Interviewer: The target is a LuxR family two component transcriptional regulator, or possibly one domain of it: MRNKEHYALKQRHMSLTPREHEVLTLAISGMLNKQIAAELGVSEITVKVHRRRVMEKMQVRSVAELVRAVERLTNSQPAE

The starting binder is a nanobody, numbered sequentially along its chain: EVQLVESGGGLVQAGGSLRLSCVASGISISNSVLAWYRQPPGNERDWVATIGIRGTHYADSVKGRFTVSRDNAKNTLYLQMNSLEPEDTATYYCWDVTRLIWGQGTLVTVSS

Folding the sequences together gives this model.
């Protein structure tokens, strides 16, 4: 039986645009905005805009919350 | 089944080198953002390095000493660790960030 909270989180994650998904992936990987900008070939300002949109759509207030939310997507059997 | 399995950890003397491997199965890593994290004993998990589509990126504490690379033919992510210090002692985890899959970790102990 799926967790209702997990399903809702998955839907929010799926609502991201391709660019937003790329920025989410790089941000949670540990990279700084400047490094993300270099990786994507865009300005740091563009990264900050997409990062804000990701936070809004994912309904989180910090990168730490974002990482925790994303980890819940990968863990359908939470051990802790 | 999709898995990441780290190996290559162990006990090494300060100043030494070690290469960690992370073998993926059930998926191809060729278009993934891949990262290494480490968790020192009694501490939180810290970012070490990320290999993206275009380049590699490192935490300041390991820059110049560690090198991340991937071999798409072997479906394997590597972390070459040189000039190891006791502060590098940790369990090292690989992470396919694109697919949100963690490995189980491999312990590296650096003795002085």
């Amino acid at each position: 039986m799926r967790n209702k909270e997990h399903y809702a989180l998955k839907q929010r994650h799926m609502s991201l645009t391709p660019r937003e998904h790329e920025v989410l992936t790089l941000a949670i990987s540990g990279m700084l905005n400047k490094q993300i900008a270099a990786e994507l070939g865009v300005s740091e300002i563009t990264v900050k805009v997409h990062r804000r949109r990701v936070m809004e759509k994912m309904q989180v207030r910090s990168v730490a919350e974002l990482v925790r939310a994303v980890e819940r997507l990968t863990n359908s059997q939470p051990a802790e | 089944e999709v898995q990441l399995v780290e190996s290559g950890g162990g006990l090494v003397q300060a100043g030494g080198s070690l290469r960690l491997s992370c073998v993926a199965s059930g998926i191809s890593i060729s278009n993934s953002v891949l990262a290494w994290y480490r968790q020192p004993p009694g501490n939180e998990r810290d970012w070490v390095a990320t290999i993206g589509i275009r380049g590699t990126h490192y935490a300041d504490s390991v820059k110049g000493r560690f090198t991340v690379s991937r071999d798409n033919a072997k479906n394997t992510l590597y972390l070459q660790m040189n000039s190891l210090e006791p502060e590098d002692t940790a369990t090292y985890y690989c992470w396919d960030v694109t697919r949100l899959i963690w490995g189980q970790g491999t312990l590296v102990t650096v003795s002085s």

Designer: Every structure and binding effect discussed here comes from a computer prediction, not a measurement.

Interviewer: Is the binder's His57 to Trp, in CDR2, expected to increase affinity?

Designer: No, little change is expected, so the starting design remains the running best. Histidine rests on the target's Met31 and hydrogen-bonds to Glu39. Tryptophan lies against the target's Glu22, Leu26, Glu39 and Leu40 and bonds to the Glu39 backbone, but with the nanobody docked differently.

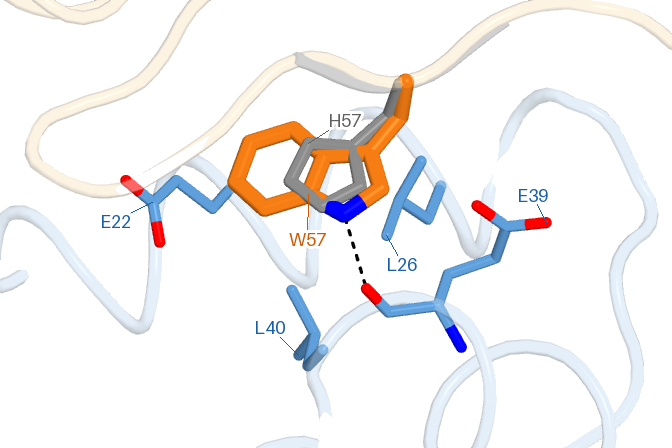
His57 to Trp near the target's Glu22, Leu26, Glu39 and Leu40, with the old binder overlaid on the new pose, the old side chain gray, the new one orange and target residues blue. In every panel, a dashed line is a polar contact in that particular model; the text goes by what most predictions agree on, which may be fewer bonds.

Interviewer: Classify Val33 to Asn, in CDR1: affinity-enhancing, affinity-reducing or neutral?

Designer: Affinity-reducing, as predicted. Valine nestles against the target's Thr25 and Leu26, while the mutant has no reliable placement. A polar amide probably suits this greasy patch poorly.

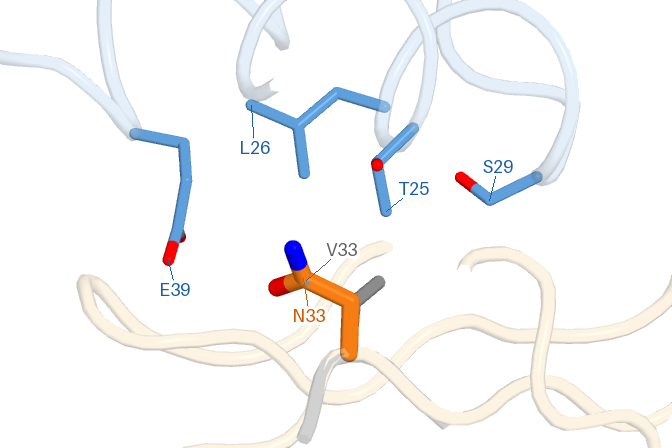
Val33 to Asn, overlaid on the earlier pose, with the target's Thr25, Leu26, Ser29 and Glu39.

Interviewer: Does Leu100 to His, in CDR3, push affinity up or down?

Designer: Neither direction, the prediction suggests. Leucine touches the target's Val70, Leu73 and Thr74, and histidine keeps only Thr74. That hydrophobic contact seems dispensable, but the edit isn't kept.

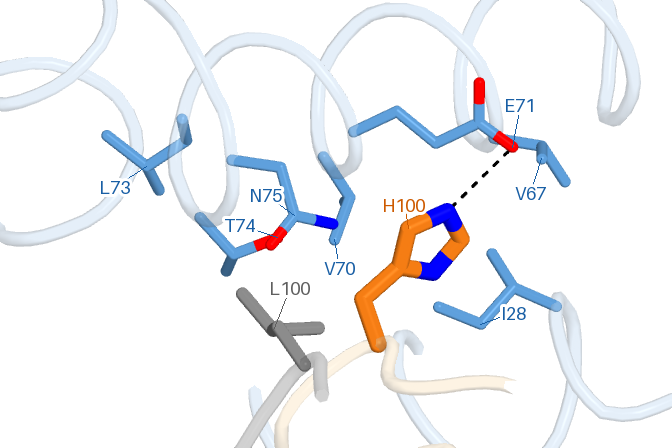
Leu100 to His with the target's Val70, Leu73, Thr74 and neighbours.

Interviewer: Predict how Thr50 to Asp, Gly55 to Tyr and Leu100 to Val together affect complex formation.

Designer: It is predicted to be disfavoured, and the docking becomes uncertain. In CDR2, Thr50 had hydrogen-bonded to the target's Ser29, and the Gly55 backbone to Glu39. Burying a charge by Ser29 could be costly, but I can't separate the three edits.

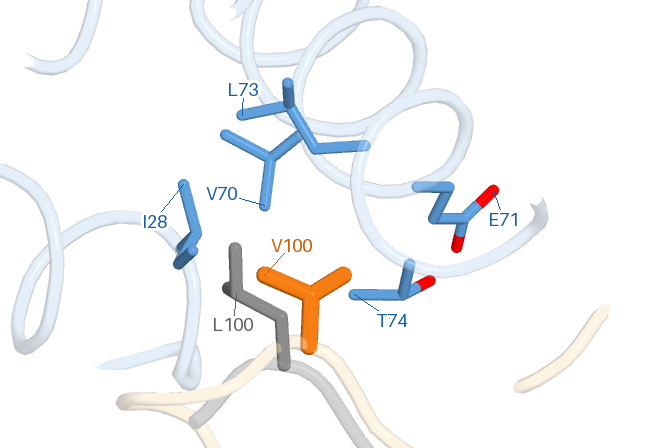
Leu100 to Val, overlaid on the earlier pose, near the target's Val70, Leu73 and Thr74.

Interviewer: Rate Thr98 to Val, in CDR3: helps, hurts or neutral?

Designer: It hurts predicted binding, leaving no dependable docking. Valine keeps threonine's shape without its hydroxyl. Since Thr98 only grazes the target's Thr25, the contacts don't explain the loss.

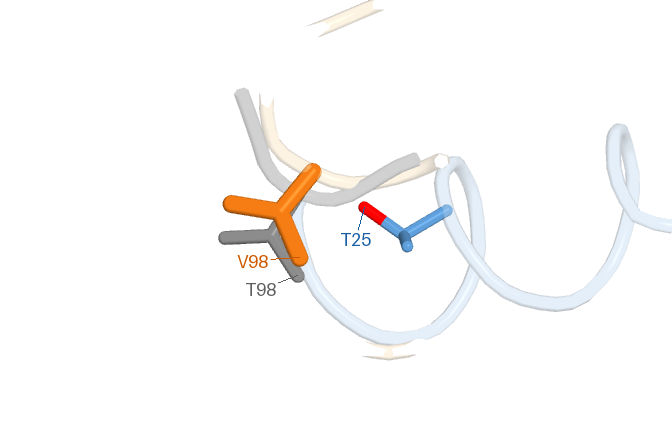
Thr98 to Val beside the target's Thr25.

Interviewer: Is Gly55 to Val expected to increase affinity?

Designer: No change is expected, and it isn't kept. The nanobody adopts another pose, where valine merely brushes the target's Glu22 and the backbone bond to Glu39 is gone. The original arrangement may rely on glycine's flexibility.

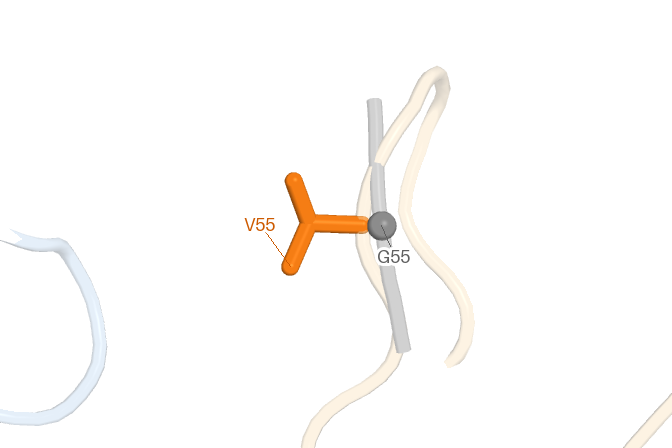
Gly55 to Val, with the old binder overlaid on the new pose and no target residue close enough to draw.

Interviewer: How would you classify Val97 to Asp, in CDR3?

Designer: As affinity-reducing in the model. Valine sits against the target's Thr25, Ile28 and Ser29, and the mutant finds no convincing fit. A carboxylate there would probably shed water without gaining a charged partner.

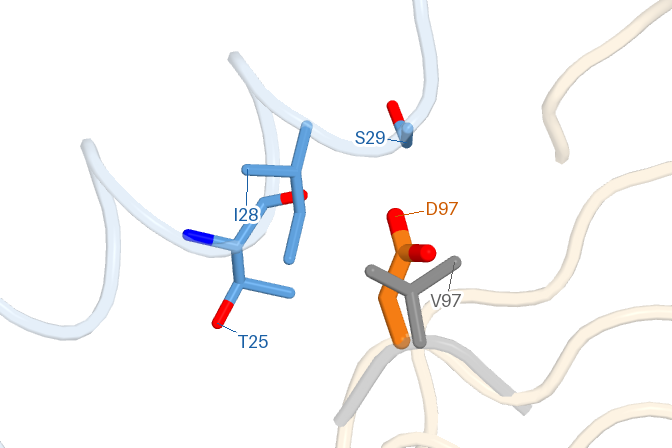
Val97 to Asp, overlaid on the earlier pose, with the target's Thr25, Ile28 and Ser29.

Interviewer: Do His57 to Tyr, Thr98 to Ile and Arg99 to Gly together push affinity up or down?

Designer: Down, by prediction, with the placement unresolved. The binder's Arg99 had no lasting target contact, and His57 touched the target's Met31 and Glu39. Losing the Thr98 hydroxyl again is suspicious, though no single edit can be blamed.

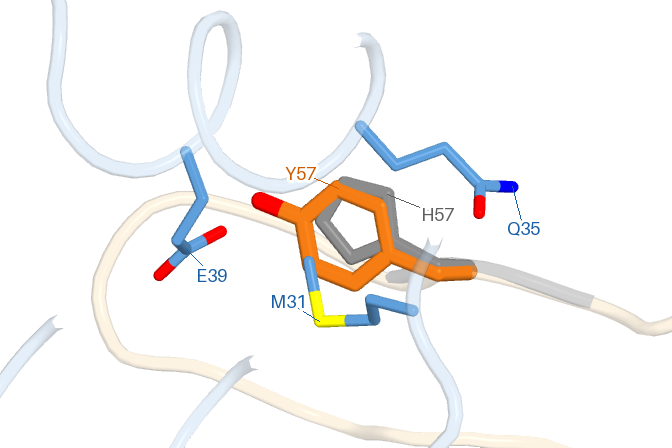
His57 to Tyr, overlaid on the earlier pose, with the target's Met31, Gln35 and Glu39.

Interviewer: What does Val33 to Leu do to complex formation?

Designer: It is predicted to disfavour it, with no trustworthy pose. Leucine is hydrophobic too, so the spot by the target's Thr25 and Leu26 seems to care about shape. Both leucine and asparagine lack valine's compact beta-branching.

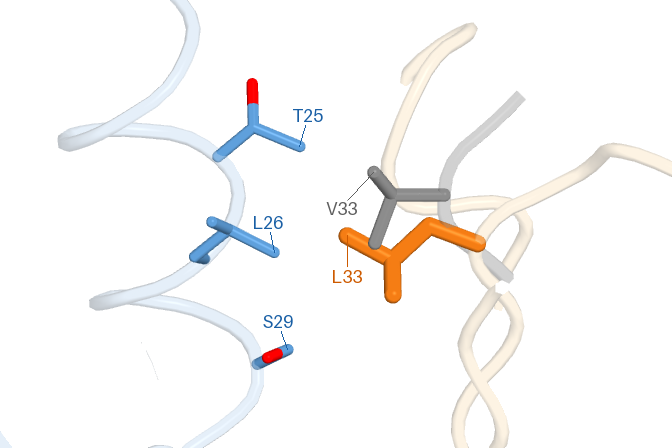
Val33 to Leu with the target's Thr25, Leu26 and Ser29.

Interviewer: Rate Gly55 to Arg, His57 to Leu and Trp95 to Leu as a set.

Designer: It hurts, in the model, and no clear docking emerges. Leucine cannot make the His57 hydrogen bond to the target's Glu39, the flexible Gly55 is gone, and CDR3 loses the broad ring lying on the target's Ile28. Any of these could matter.

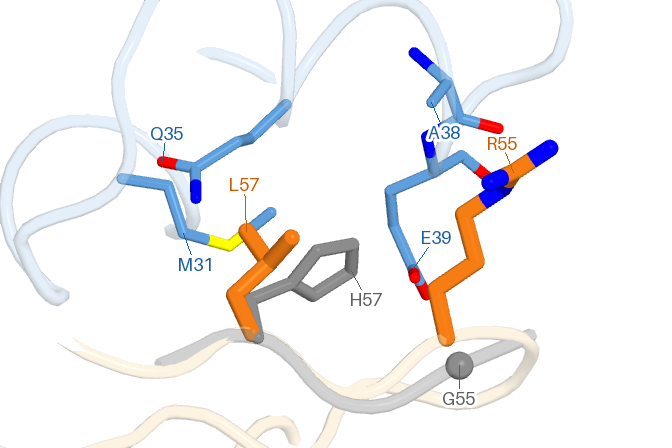
His57 to Leu and Gly55 to Arg, overlaid on the earlier pose, with the target's Met31, Gln35, Ala38 and Glu39.

Interviewer: Are Ile53 to Met, His57 to Tyr and Leu100 to Asn together expected to increase affinity?

Designer: Yes, an increase is expected, and this mutant becomes the running best. In CDR2, Met53 keeps the backbone bond to the target's Glu39. Tyr57 still bonds to Glu39 and touches Met31, and now also leans on the target's Gln35. Asn100 trades some hydrophobic contact for a hydrogen bond to the target's Val70 backbone.

Elsewhere, the binder's Arg45 gains a salt bridge to the target's Glu71, and its Arg54 bonds to the target's Ala38 backbone, while some packing on Ser29 and Met31 goes. The credit belongs to the set.

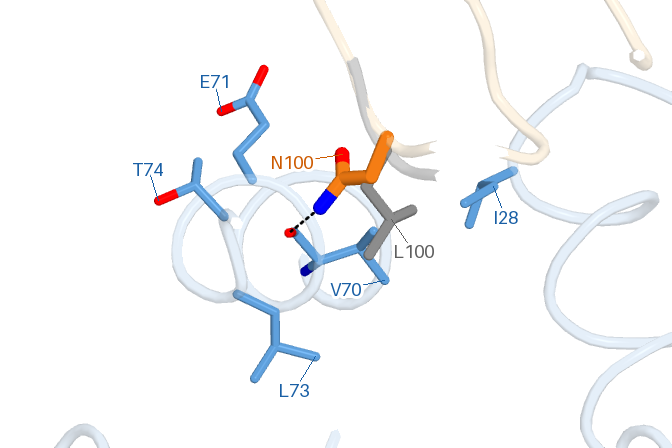
Leu100 to Asn with the target's Ile28, Val70, Glu71, Leu73 and Thr74.

Interviewer: Classify Val33 to Pro, Tyr57 to Gln and Val97 to Arg together.

Designer: Strongly affinity-reducing by prediction, with no credible placement. Both valines leave the target's patch of Thr25, Leu26 and Ile28, and the ring over its Met31 and Gln35 disappears. That fits the earlier valine mutants without isolating a cause.

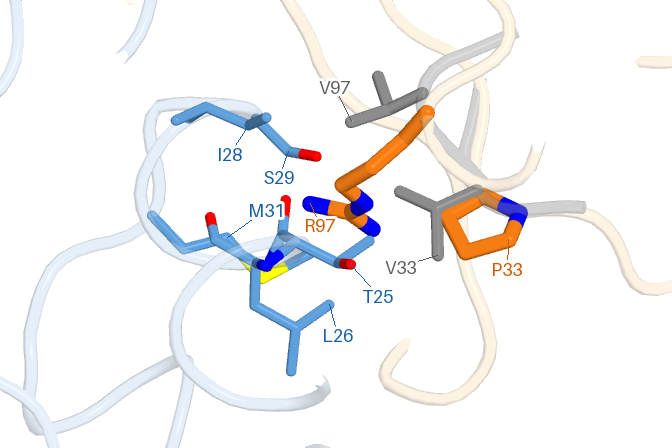
Val97 to Arg and Val33 to Pro, overlaid on the earlier pose, near the target's Thr25, Leu26, Ile28, Ser29 and Met31.

Interviewer: What's your opinion of Ser28 to Thr, in CDR1: up or down?

Designer: Neither, in the model. This binder position makes no persistent target contact with either side chain, and serine stays.

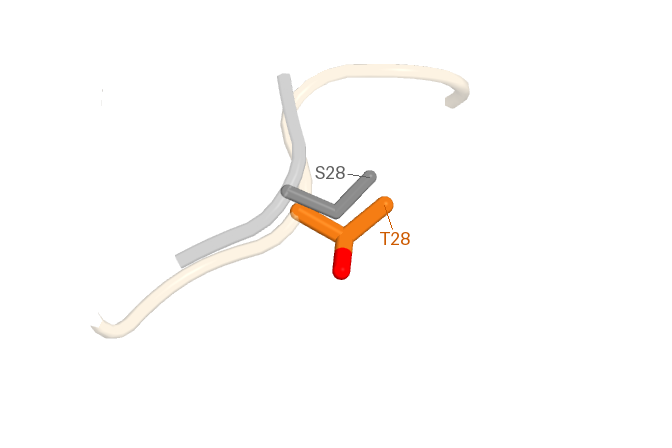
Ser28 to Thr, with no target residue close enough to draw.

Interviewer: Predict the effect of Gly52 to Asp, in CDR2, on complex formation.

Designer: It is predicted to be heavily disfavoured. Glycine lies just within reach of the target's Met31 and Glu39, so aspartate puts one negative charge beside another. The binder's Met53, Arg54 and Tyr57 all lose hydrogen bonds to Glu39, probably through repulsion and crowding.

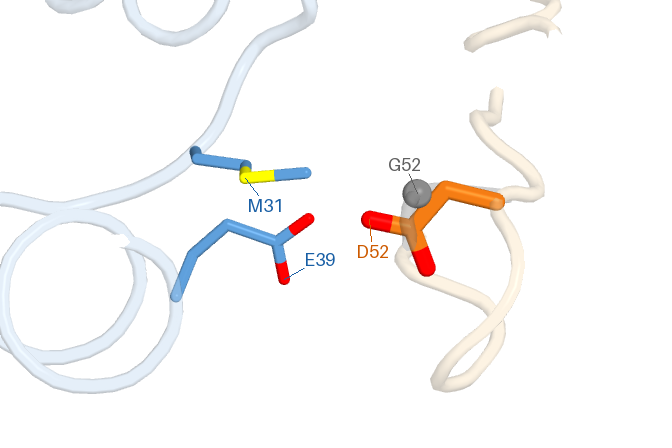
Gly52 to Asp with the target's Met31 and Glu39.

Interviewer: Arg54 to Tyr: helps, hurts or neutral?

Designer: It hurts computed affinity. Arginine hydrogen-bonds to the backbone of the target's Ala38 and Glu39, and its own backbone bonds to Glu39. Tyrosine only rests against Glu39. A positive charge likely suits this acidic helix end and its exposed carbonyls.

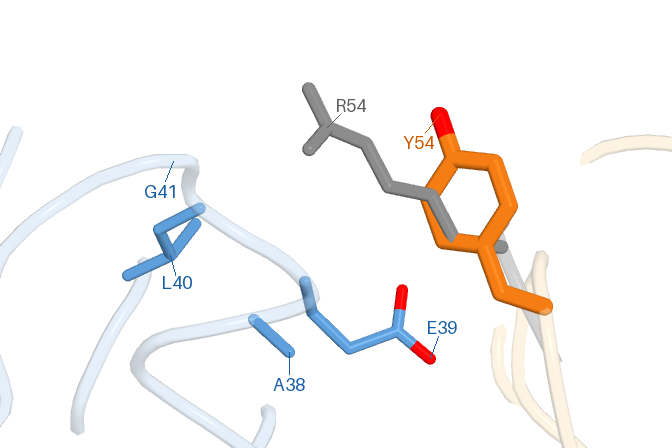
Arg54 to Tyr with the target's Ala38, Glu39, Leu40 and Gly41.

Interviewer: Is Arg54 to Lys expected to increase affinity?

Designer: Yes, an increase is expected, making this the running best. Lysine retains the charge, the backbone bond and the packing on the target's Glu39, but drops arginine's bonds to the target backbone. The contacts don't account for the gain.

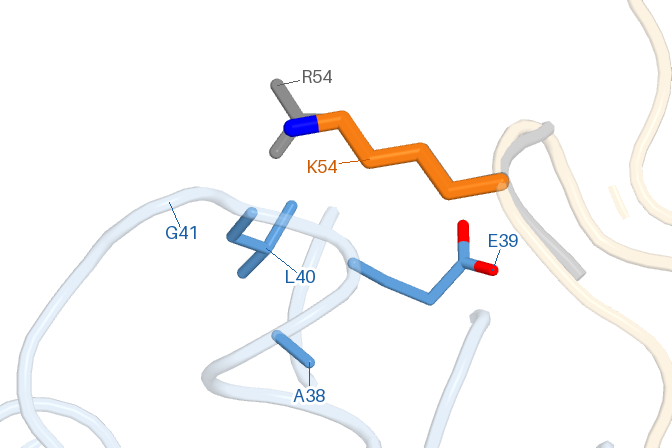
Arg54 to Lys with the target's Ala38, Glu39, Leu40 and Gly41.

Interviewer: How do you classify Thr50 to Ser?

Designer: Affinity-enhancing, as modelled, so it joins the running best. Serine still touches the target's Ser29 and bonds to its backbone. The binder's Tyr37 now reaches the target's Val67, and its Trp95 reaches Val70. Removing a methyl may let the surfaces settle closer.

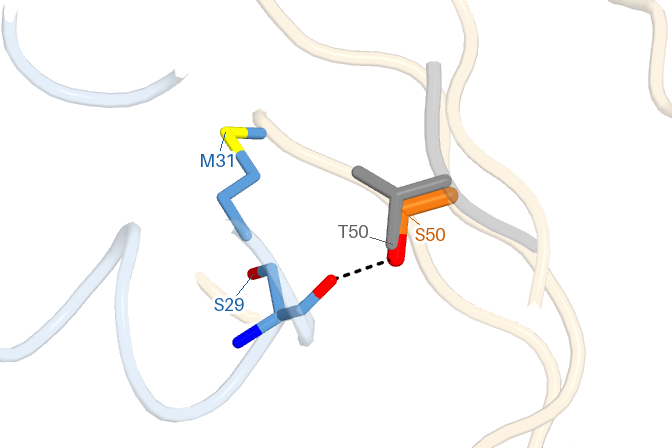
Thr50 to Ser with the target's Ser29 and Met31.

Interviewer: Does Asn100 to Leu push affinity up or down?

Designer: Sharply down, the prediction says. By now Asn100 hydrogen-bonds to the target's Val70 backbone and, through both side chain and backbone, to Thr74. Leucine touches both residues but makes none of those bonds. This isolates asparagine's value in the current design, probably as a polar anchor.

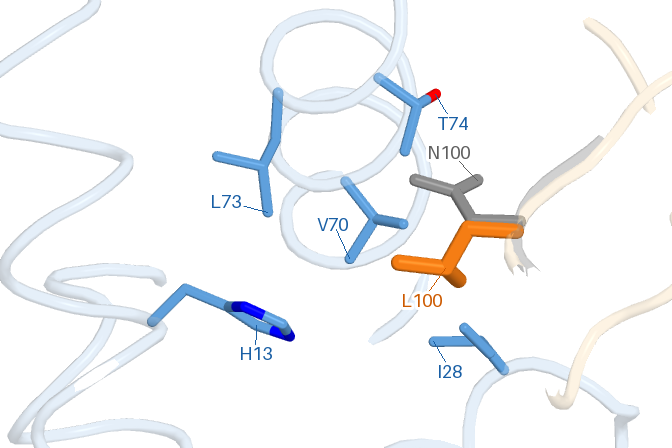
Asn100 to Leu near the target's Val70, Leu73 and Thr74.

Interviewer: And what does Lys54 to Arg do to complex formation?

Designer: It is predicted to leave it about unchanged, so lysine stays. Lysine here already bonds to the target's Ala38 backbone. Arginine adds a bond to the Glu39 backbone, while the binder's Asn100 loses its backbone bond to the target's Thr74. Lysine's earlier advantage may depend on context.

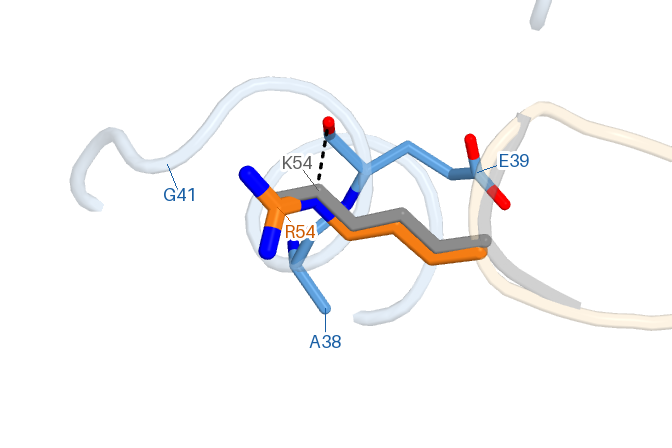
Lys54 to Arg with the target's Ala38, Glu39 and Gly41.

Interviewer: Which design is best overall?

Designer: The one carrying Thr50 to Ser, Ile53 to Met, Arg54 to Lys, His57 to Tyr and Leu100 to Asn. Its interface is confidently modelled, and its predicted binding is far better than at the start.

Its sequence is: EVQLVESGGGLVQAGGSLRLSCVASGISISNSVLAWYRQPPGNERDWVASIGMKGTYYADSVKGRFTVSRDNAKNTLYLQMNSLEPEDTATYYCWDVTRNIWGQGTLVTVSS

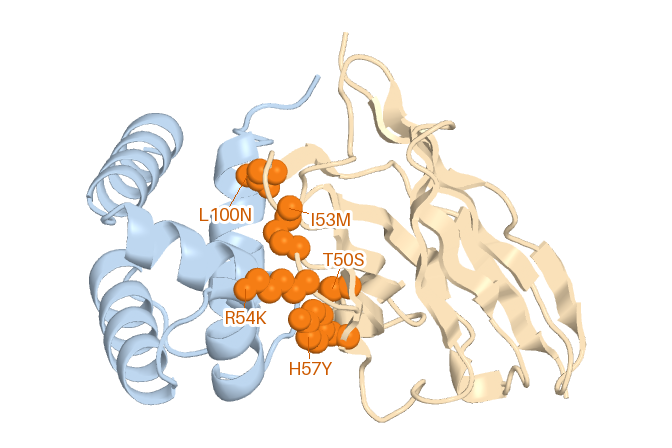
The whole final complex, with the target pale blue, the binder pale orange and side chains that differ from the start as orange spheres.

Interviewer: What does this target want from a binder?

Designer: The predictions favour a CDR2 that surrounds the target's Glu39 with hydrogen bonds from the backbone at 53 to 55 and from Tyr57. That goes with glycines at 52 and 55, and a positive side chain at 54.

On the target's helix from Thr25 to Ser29, they favour compact valines at binder positions 33 and 97, Trp95 over the target's Ile28, and a small hydroxyl at 50. Asparagine at 100 holds the target's Val70 and Thr74. The framework contributes too: Tyr37 and Trp47 bond to the target backbone, and Glu44 and Arg45 pair with the target's Arg68 and Glu71.

They argue against negative charge near the target's Glu39, replacing either valine or the binder's Thr98, tyrosine at 54, and returning to leucine at 100.